Recognition of a winged helix-turn-helix domain by a nanobody

An exposed protein backbone offers hydrogen bonds, but water can supply those too, so a binder must match their geometry while also fitting the side chains around them. This is the problem posed by a winged helix-turn-helix domain-containing protein from Serratia fonticola, at a site that combines strands, nonpolar side chains, polar loops and a glycine tail. Every structure and binding outcome described here is computed, and none is measured.

The target sequence is: MEYIFNDSVIFKENEGLRYKNQSHAAIKLSVLQSGLLAEIIKAQSEPIHRDVLLDRVWERNSYPPSNSSLNHNVAFLRKSLKELGINDAIIAVHRLGFKLGGGG

The starting nanobody is: QVQLQESGGGLVQAGGSLRLSCAVSGIILSKFAMYWYRQAPGKQRELVAIIITEILTAYADSAKGRFTISRDNTKNTVYLQMDNLKPEDTAVYYCNALRGSRSYWGQGTQVTVSS

This is the structural model for those sequences.
Amino acid sequence: MEYIFNDSVIFKENEGLRYKNQSHAAIKLSVLQSGLLAEIIKAQSEPIHRDVLLDRVWERNSYPPSNSSLNHNVAFLRKSLKELGINDAIIAVHRLGFKLGGGG
Amino acid sequence: QVQLQESGGGLVQAGGSLRLSCAVSGIILSKFAMYWYRQAPGKQRELVAIIITEILTAYADSAKGRFTISRDNTKNTVYLQMDNLKPEDTAVYYCNALRGSRSYWGQGTQVTVSS
Repeated sequence: MEYIFNDSVIFKENEGLRYKNQSHAAIKLSVLQSGLLAEIIKAQSEPIHRDVLLDRVWERNSYPPSNSSLNHNVAFLRKSLKELGINDAIIAVHRLGFKLGGGG
Repeated sequence: QVQLQESGGGLVQAGGSLRLSCAVSGIILSKFAMYWYRQAPGKQRELVAIIITEILTAYADSAKGRFTISRDNTKNTVYLQMDNLKPEDTAVYYCNALRGSRSYWGQGTQVTVSS
């Protein structure tokens, strides 16, 4: 499955972030970063809890779960997407977790 | 009562274009991920395109570069613009609205692409 932000930036799990008109990644993503973005996308318009993200992304890839690591990798994704022109793609939901930004 | 109704199908020559519409009632369109699927005779239903949010879409490999999903929340309608159509695109096209465990389907619209 290939995801397209603003008809301009392509995300495919294990291939990073690239511009639609380019064949190579503009920004490479780690296993954690790719899995994290994929899980947030799969939750669609619903917020996804921090504990679910730590379970599905950290623990399932045999990484020690950590809220600090989660925060760091969310910050990296937000910065990376913003650098490619995708603003507000990931929104922090107070005391719950994260969700996709839908514009607005 | 939730209703999804597809329209805009028909017969078109290869290389041509069609725009499918899915008129939706009984839900708030922007709260659902909206899907287009297709099913050719004797084949399993396959995913074509998704609109997840206003800024995020996804396409099957067979559709990318040729098909565009969009929606108009003021008309509560989802569209599939299909360009450079091929005989392999011949199928019944279905729209689907999904949120959590709630899934609603339309009745389908026939698209036939002649060579």

Residues are numbered sequentially along each chain, without antibody numbering conventions. In the starting model, the binder's CDR2 loop runs alongside the target's first strand, with backbone hydrogen bonds from binder Ile55 to target Asn6 and from binder Thr57 to target Ile4. Binder Leu56 rests among the target's Tyr3, Phe5, Ile41 and Leu100. In CDR1, Tyr35 hydrogen-bonds to target Gln44, and in CDR3, Arg99 forms a salt bridge with target Glu46. Each design mutates the running best, which is initially this starting nanobody.

With Ile55Val + Leu56Asn, the binder is predicted to grip the target far less well, and the starting design stays. No reliable complex emerges. Valine shortens the residue that lies against target Asn6, while asparagine puts an amide where leucine met a nonpolar patch. Burying that amide without a partner is plausibly costly, although the two effects cannot be separated.

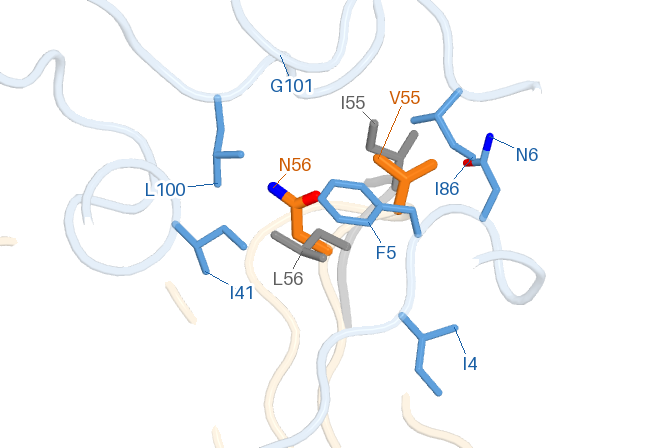
Ile55Val + Leu56Asn laid onto the earlier pose near target Phe5, Asn6, Ile41 and Leu100, with old side chains gray, new ones orange and target residues blue. Here and below, any dashes link polar atoms that lie close in one sampled model; the description keeps to bonds found in a majority of the models.

Phe32Tyr + Thr53Asn raises predicted binding and becomes the running best. Position 32, in CDR1, has no persistent contact with either ring. In CDR2, Thr53 lay against target Leu100, whereas Asn53 hydrogen-bonds to the backbone of target Gly101 and touches Gly102. An amide suits a glycine stretch, where backbone is all there is to recognize, though a contribution from Tyr32 cannot be excluded.

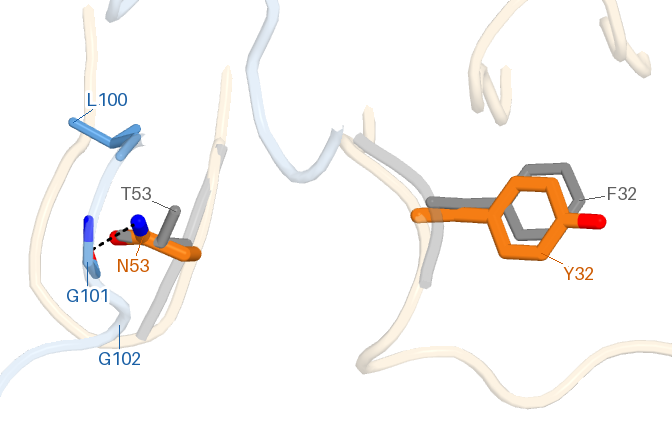
Phe32Tyr + Thr53Asn, with target Leu100, Gly101 and Gly102.

For the Lys31Asn + Glu54Asn variant, computed binding is stronger than that of the running best, and both mutations are carried forward. Position 31 only grazes target Ser45, before and after. Glu54 hardly reached target Gly102, but Asn54 makes a backbone-to-backbone hydrogen bond with it. Binder Asn53 also gains bonds to target Ser45 and the Leu100 backbone, while Ile52 trades target Tyr3 for Leu100. The pair seems to settle CDR2 against the tail, at the price of some packing along the first strand.

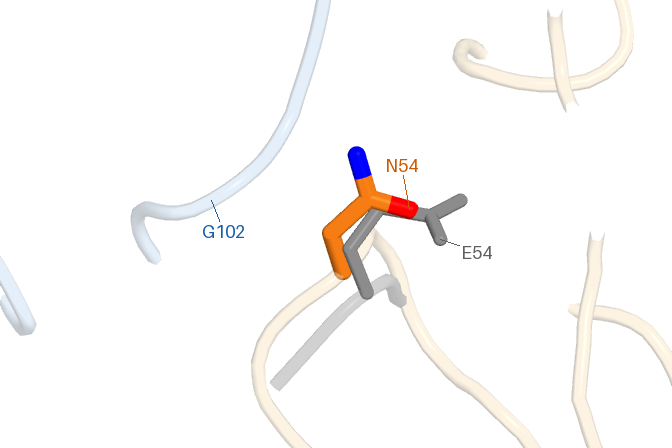
Glu54Asn, with target Gly102.

The mutations Asn31Thr + Ile55Val weaken predicted binding severely and are dropped. The binder finds no dependable pose. Asn31 was peripheral, but Ile55 in the running best fits among target Phe5, Ile86, Ala89, Leu100, Gly101 and Gly102. Valine, one carbon smaller, may underfill this space. Both designs containing it fare badly, although each has a second mutation.

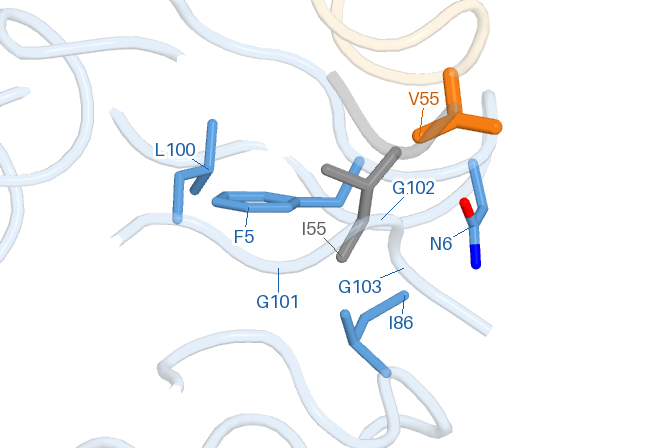
Ile55Val, with target Phe5, Asn6, Ile86 and Leu100 to Gly103.

Carrying Asn53Thr + Asn54Ser, the binder is expected to bind about as well as the running best, which is retained. Thr53 gives up the asparagine's hydrogen bonds and leans on target Leu100 and Gly102, while Ser54 merely brushes Gly102. Binder Ile52 regains target Tyr3, and Ile55 regains its packing against Asn6 but leaves Phe5 and Ile86. The loop apparently has a second, comparable way to sit.

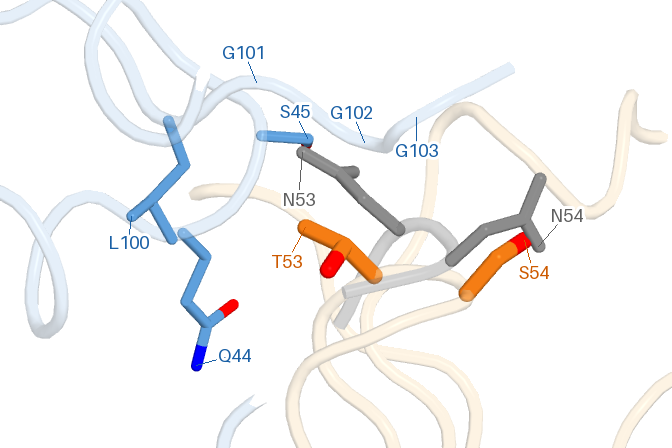
Asn53Thr + Asn54Ser, with target Gln44, Ser45 and Leu100 to Gly103.

With Tyr32Phe + Thr57Val + Tyr59Asp, the modelled grip is much poorer, and nothing is kept. The complex cannot be placed with confidence. Tyr32 only skimmed target Ser45, and Thr57 bonded to target Ile4 through backbone atoms that valine also has. Aspartate, however, removes the ring that covered Ile4 and brings a negative charge near target Glu2, making it a plausible but unproven cause.

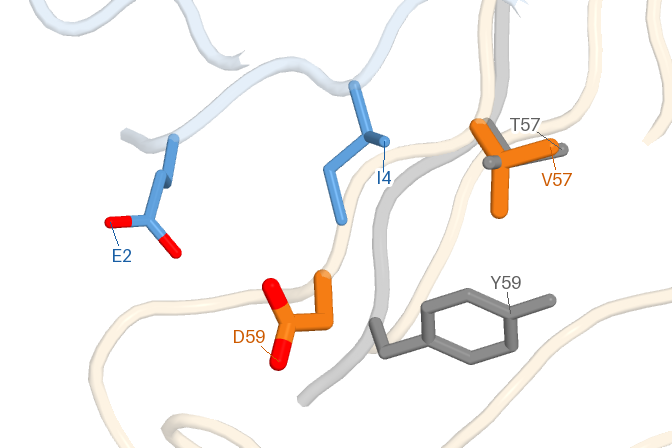
Thr57Val + Tyr59Asp, with target Glu2 and Ile4.

Leu56Ile + Tyr59Phe sends predicted binding far below the running best and is discarded. Ile56 touches the same target residues as leucine, but Phe59 leaves target Ile4 and only grazes Met1 and Glu2. Binder Ile55 also loses target Gly101 and Gly102. Moving a branch and removing a hydroxyl are small changes, yet together they appear to disturb the fit along CDR2.

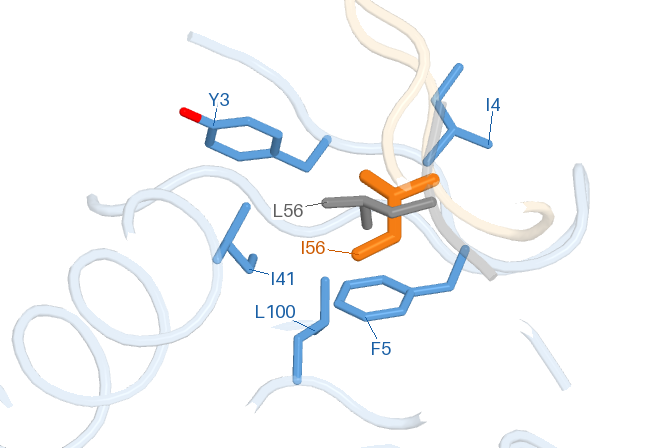
Leu56Ile, with target Tyr3, Ile4, Phe5, Ile41 and Leu100.

In the Leu56Ile + Arg99Leu variant, computed binding is weaker, so the running best stands. Binder Leu99 cannot replace the arginine's salt bridge to target Glu46 and makes only glancing contact there. Ile56 again keeps its neighbors, and Ile55 again loses packing, now with target Ile86 and Gly101. The recurrence suggests that branching close to the backbone at position 56 unsettles the adjacent residue, though the lost charge pair may matter as well.

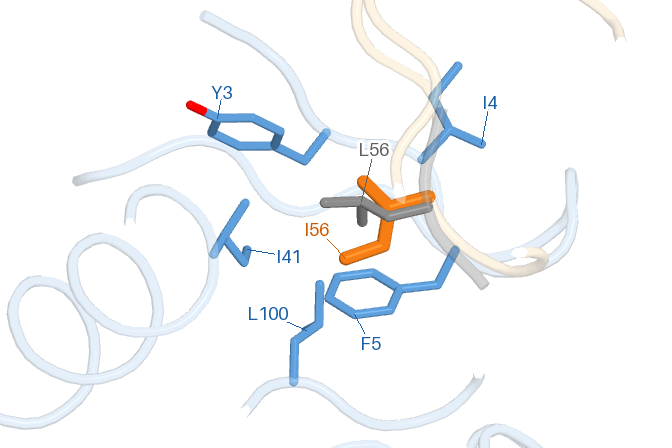
Leu56Ile, with target Tyr3, Phe5, Ile41 and Leu100.

The mutations Asn54Ile + Tyr59Phe bring a large predicted loss and are not adopted. No credible pose remains. Isoleucine places a bulky, branched group where Asn54 approached the backbone of target Gly102, and phenylalanine again removes the hydroxyl from the ring beside target Ile4. Phe59 is common to two heavy losses, which casts suspicion on it without isolating it.

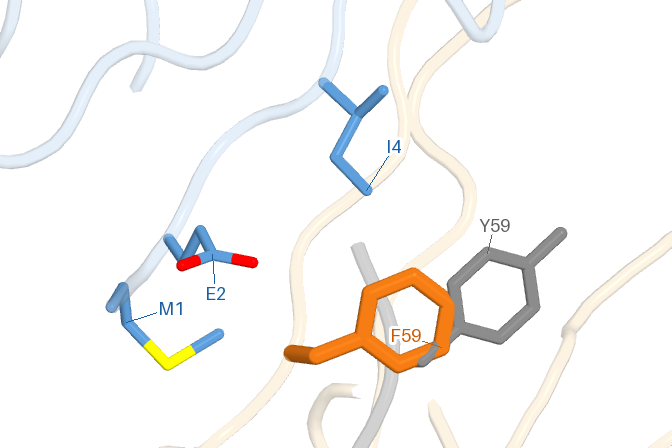
Tyr59Phe, with target Met1, Glu2 and Ile4.

Carrying Asn53Thr + Asn54Gly, the binder is predicted to be far weaker than the running best, and it is set aside. The model has no settled pose in which to trace the former bonds to the target's tail. This design differs from the tolerated Asn53Thr + Asn54Ser only at position 54, so in this background glycine is responsible. Its extra flexibility may leave the CDR2 turn poorly organized.

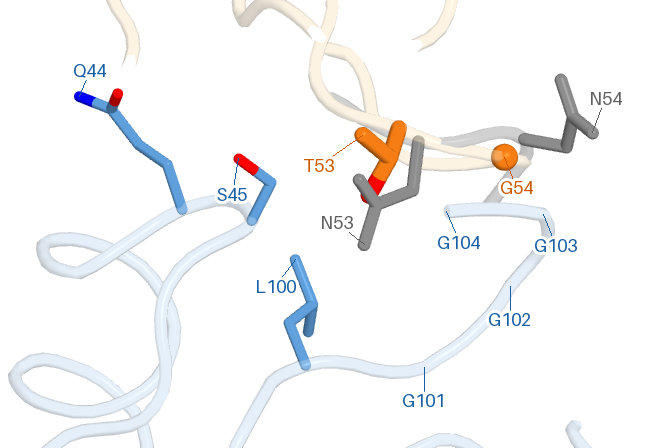
Asn53Thr + Asn54Gly, with target Gln44, Ser45 and Leu100 to Gly104.

With Tyr35Val + Asn53His + Ile55Thr, the predicted grip falls sharply, and the running best is unchanged. The binder has no well-defined placement. Valine cannot make the tyrosine's hydrogen bond to target Gln44, histidine sets a ring where an amide met the target's tail, and threonine makes position 55 smaller and more polar. Any of these could account for the loss.

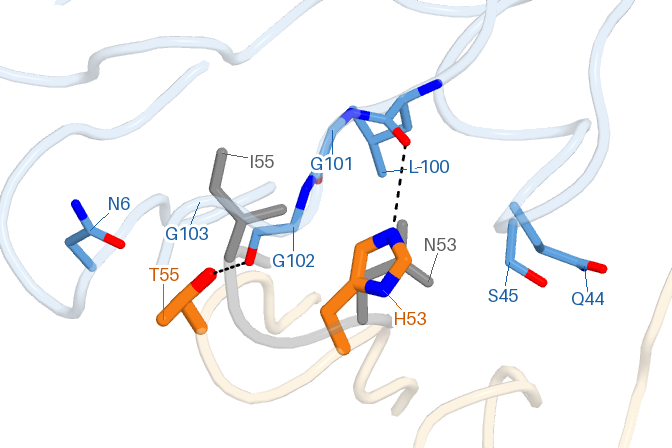
Asn53His + Ile55Thr, with target Asn6, Gln44, Ser45 and Leu100 to Gly103.

Ile52Lys + Ile55Thr lowers computed binding greatly and is rejected. Again the complex is unresolved. Ile52 lay against target Gln44 and Leu100, where a lysine charge would probably be partly buried. Thr55 takes nonpolar surface away from the neighborhood of target Phe5 and Ala89. Both plausibly erode the hydrophobic center of the interface.

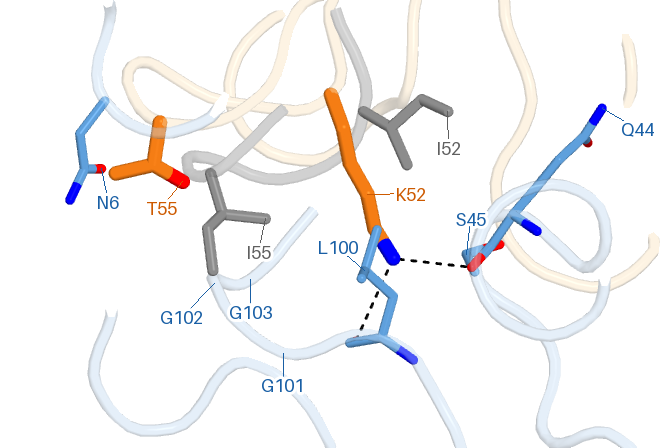
Ile52Lys + Ile55Thr, with target Asn6, Gln44, Ser45 and Leu100 to Gly103.

The Leu29Ser + Ala58Ser variant has stronger predicted binding and takes over as the running best. Position 29 makes no lasting contact in either form. Ser58 keeps the alanine's contacts with target Met1 and Tyr3 and adds a hydrogen bond to the Glu2 backbone, so a small hydroxyl seems to extend the pairing along the strand. Elsewhere, binder Asn31 bonds to target Lys99 and the backbone of binder Gly100 to target Glu46, while Asn53 loses its bond to target Ser45 and Ile55 and Leu56 leave target Leu100. The gain may lie in this wider adjustment too.

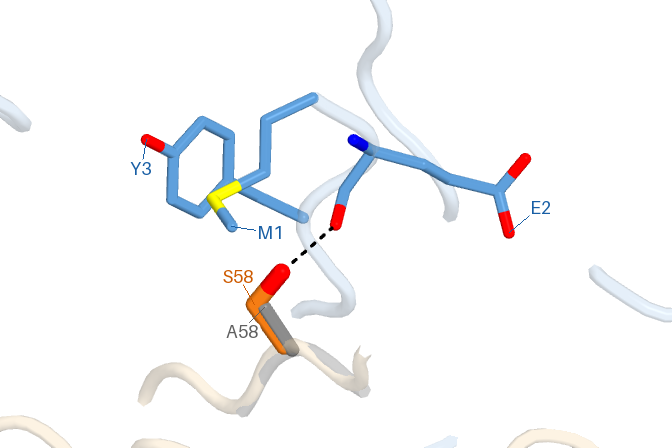
Ala58Ser, with target Met1, Glu2 and Tyr3.

The mutations Ala33Val + Tyr35Phe + Asn54Thr weaken modelled binding markedly and are not retained. Val33 still touches target Gln44, and Thr54 preserves the bonds to target Gly102. Phe35, lacking a hydroxyl, loses its hold on Gln44, and binder Asn31 shifts from target Lys99 to the Ser45 backbone. The missing tyrosine bond is the most direct explanation, although the larger Val33 could also displace CDR1.

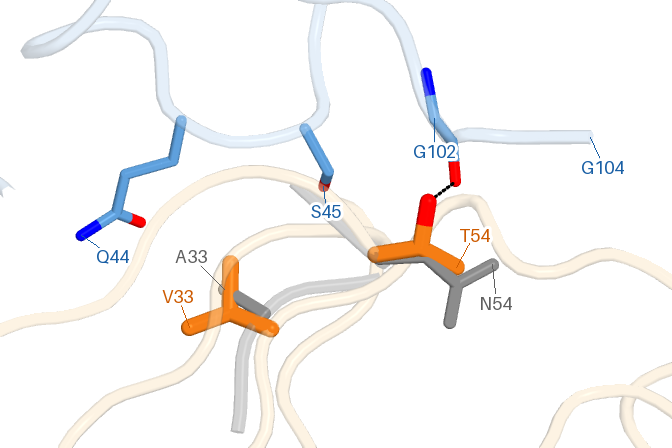
Ala33Val + Asn54Thr, with target Gln44, Ser45, Gly102 and Gly104.

Carrying Leu98Arg + Gly100Lys + Ser101Gly in CDR3, the binder is expected to bind more strongly, and it becomes the running best. The contacts explain little of this. Arg98 skims target Gln44 and Ser45 as leucine did, Lys100 keeps the backbone bond to target Glu46, and binder Gly101 stays clear of the target. Binder Tyr35 does gain packing against Gln44. Added positive charge near Glu46 may help, but no new salt bridge appears.

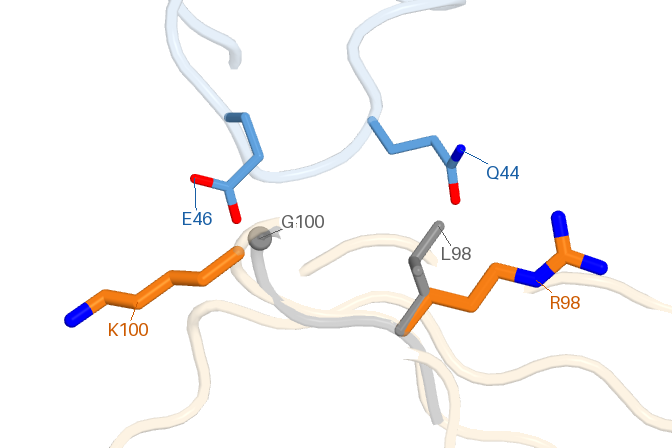
Leu98Arg + Gly100Lys, with target Gln44 and Glu46.

With Tyr32Asp + Ser58His, the binder is predicted to hold the target far more weakly, and neither mutation stays. No trustworthy pose is found. Aspartate replaces a ring at the fringe of target Ser45, one that may support CDR1 internally. Histidine removes the hydroxyl that bonded to the target's Glu2 backbone and may be too large to lie beside Tyr3.

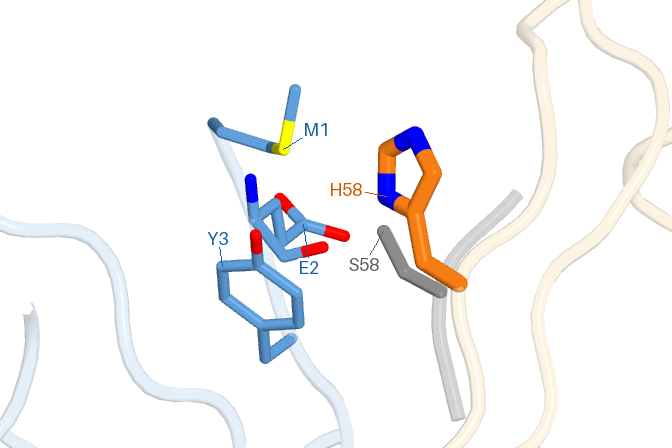
Ser58His, with target Met1, Glu2 and Tyr3.

Ser30Asn + Tyr59Lys takes predicted binding far down and is abandoned. The model yields no convincing complex. Ser30 had only slight contact with the target's terminal glycines, whereas Tyr59 lay on target Ile4. Lysine could in principle pair with nearby target Glu2, but it lacks the flat surface of the ring, and any such attraction appears insufficient.

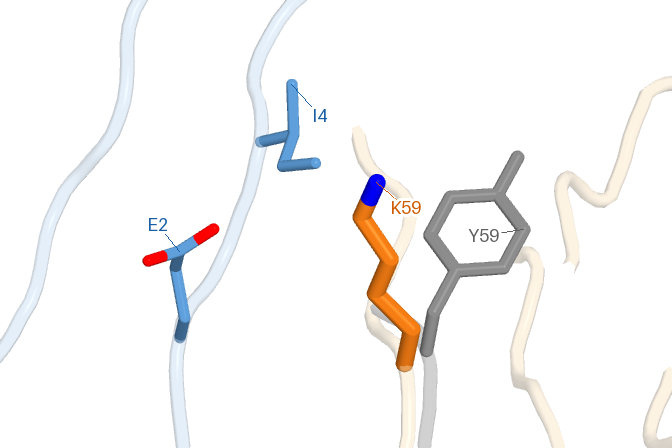
Tyr59Lys, with target Glu2 and Ile4.

For the Ser30Ile + Ser58Lys variant, computed binding is much weaker, leaving the running best in place. Ile30 loses even the faint contact with the target's tail. Lys58 still touches target Tyr3 but forfeits the bond to the Glu2 backbone. Binder Ile55 and Leu56 regain target Leu100, while Asn31 loses its bond to target Lys99 and Tyr35 its packing against Gln44. As with histidine, the result suggests that position 58 suits a small residue.

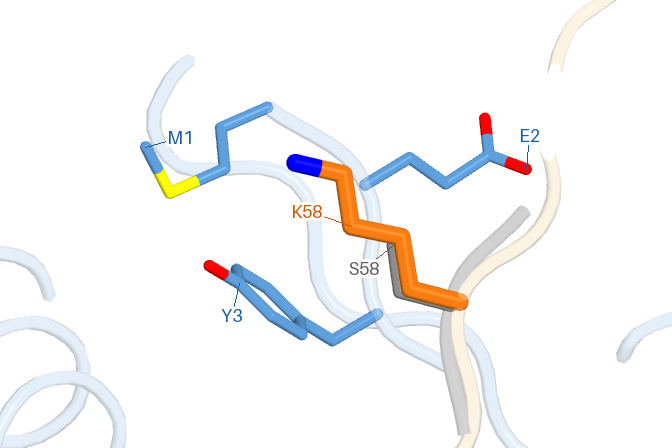
Ser58Lys, with target Met1, Glu2 and Tyr3.

The mutations Ile28Thr + Met34Val leave predicted binding about the same and are not carried forward. Neither CDR1 position engages the target consistently, before or after, which probably explains the tolerance. Binder Ala33 loses its contact with target Gln44 at no evident cost.

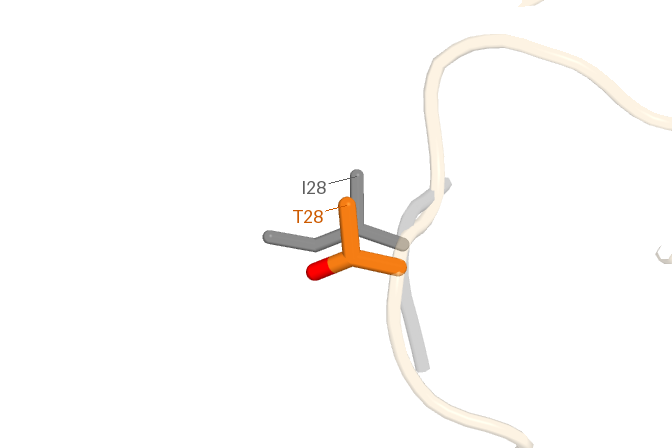
Ile28Thr, with no target residue close enough to be drawn.

The best design overall is the one completed by Leu98Arg + Gly100Lys + Ser101Gly, which also carries Leu29Ser, Lys31Asn, Phe32Tyr, Thr53Asn, Glu54Asn and Ala58Ser. Its interface is modelled with confidence, and it is predicted to bind far better than the starting nanobody.

Its sequence is: QVQLQESGGGLVQAGGSLRLSCAVSGIISSNYAMYWYRQAPGKQRELVAIIINNILTSYADSAKGRFTISRDNTKNTVYLQMDNLKPEDTAVYYCNARRKGRSYWGQGTQVTVSS

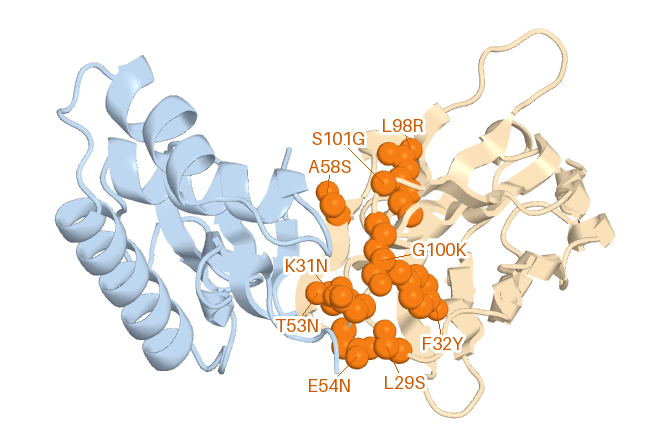
The whole final complex, with the target pale blue, the binder pale orange and the side chains that differ from the start as orange spheres.

The predictions favor a binder whose CDR2 pairs with the target's backbone, through Ile55 to Asn6, Thr57 to Ile4 and the Ser58 hydroxyl to Glu2. Nonpolar side chains fill in around these bonds, with Ile52 against target Gln44 and Leu100, Ile55 against Phe5 and Ala89, Leu56 against Tyr3, Phe5 and Ile41, and Tyr59 over Ile4. The target's glycine tail is well served by asparagines at binder positions 53 and 54, although threonine followed by serine does about as well. Around this center, the models favor Tyr35 bonded to target Gln44, Asn31 bonded to target Lys99, and a positively charged CDR3 near target Glu46.

The predictions disfavor smaller or polar replacements for binder Ile55, a charge at 52, departures from Leu56, Tyr35 or Tyr59, large side chains at 58, and glycine at 54 beside Thr53. Most of these preferences are inferred from mutations made together. Even so, designs with changes as modest as leucine to isoleucine or tyrosine to phenylalanine repeatedly lose predicted binding, which suggests that this site requires a close match of shape as well as chemistry.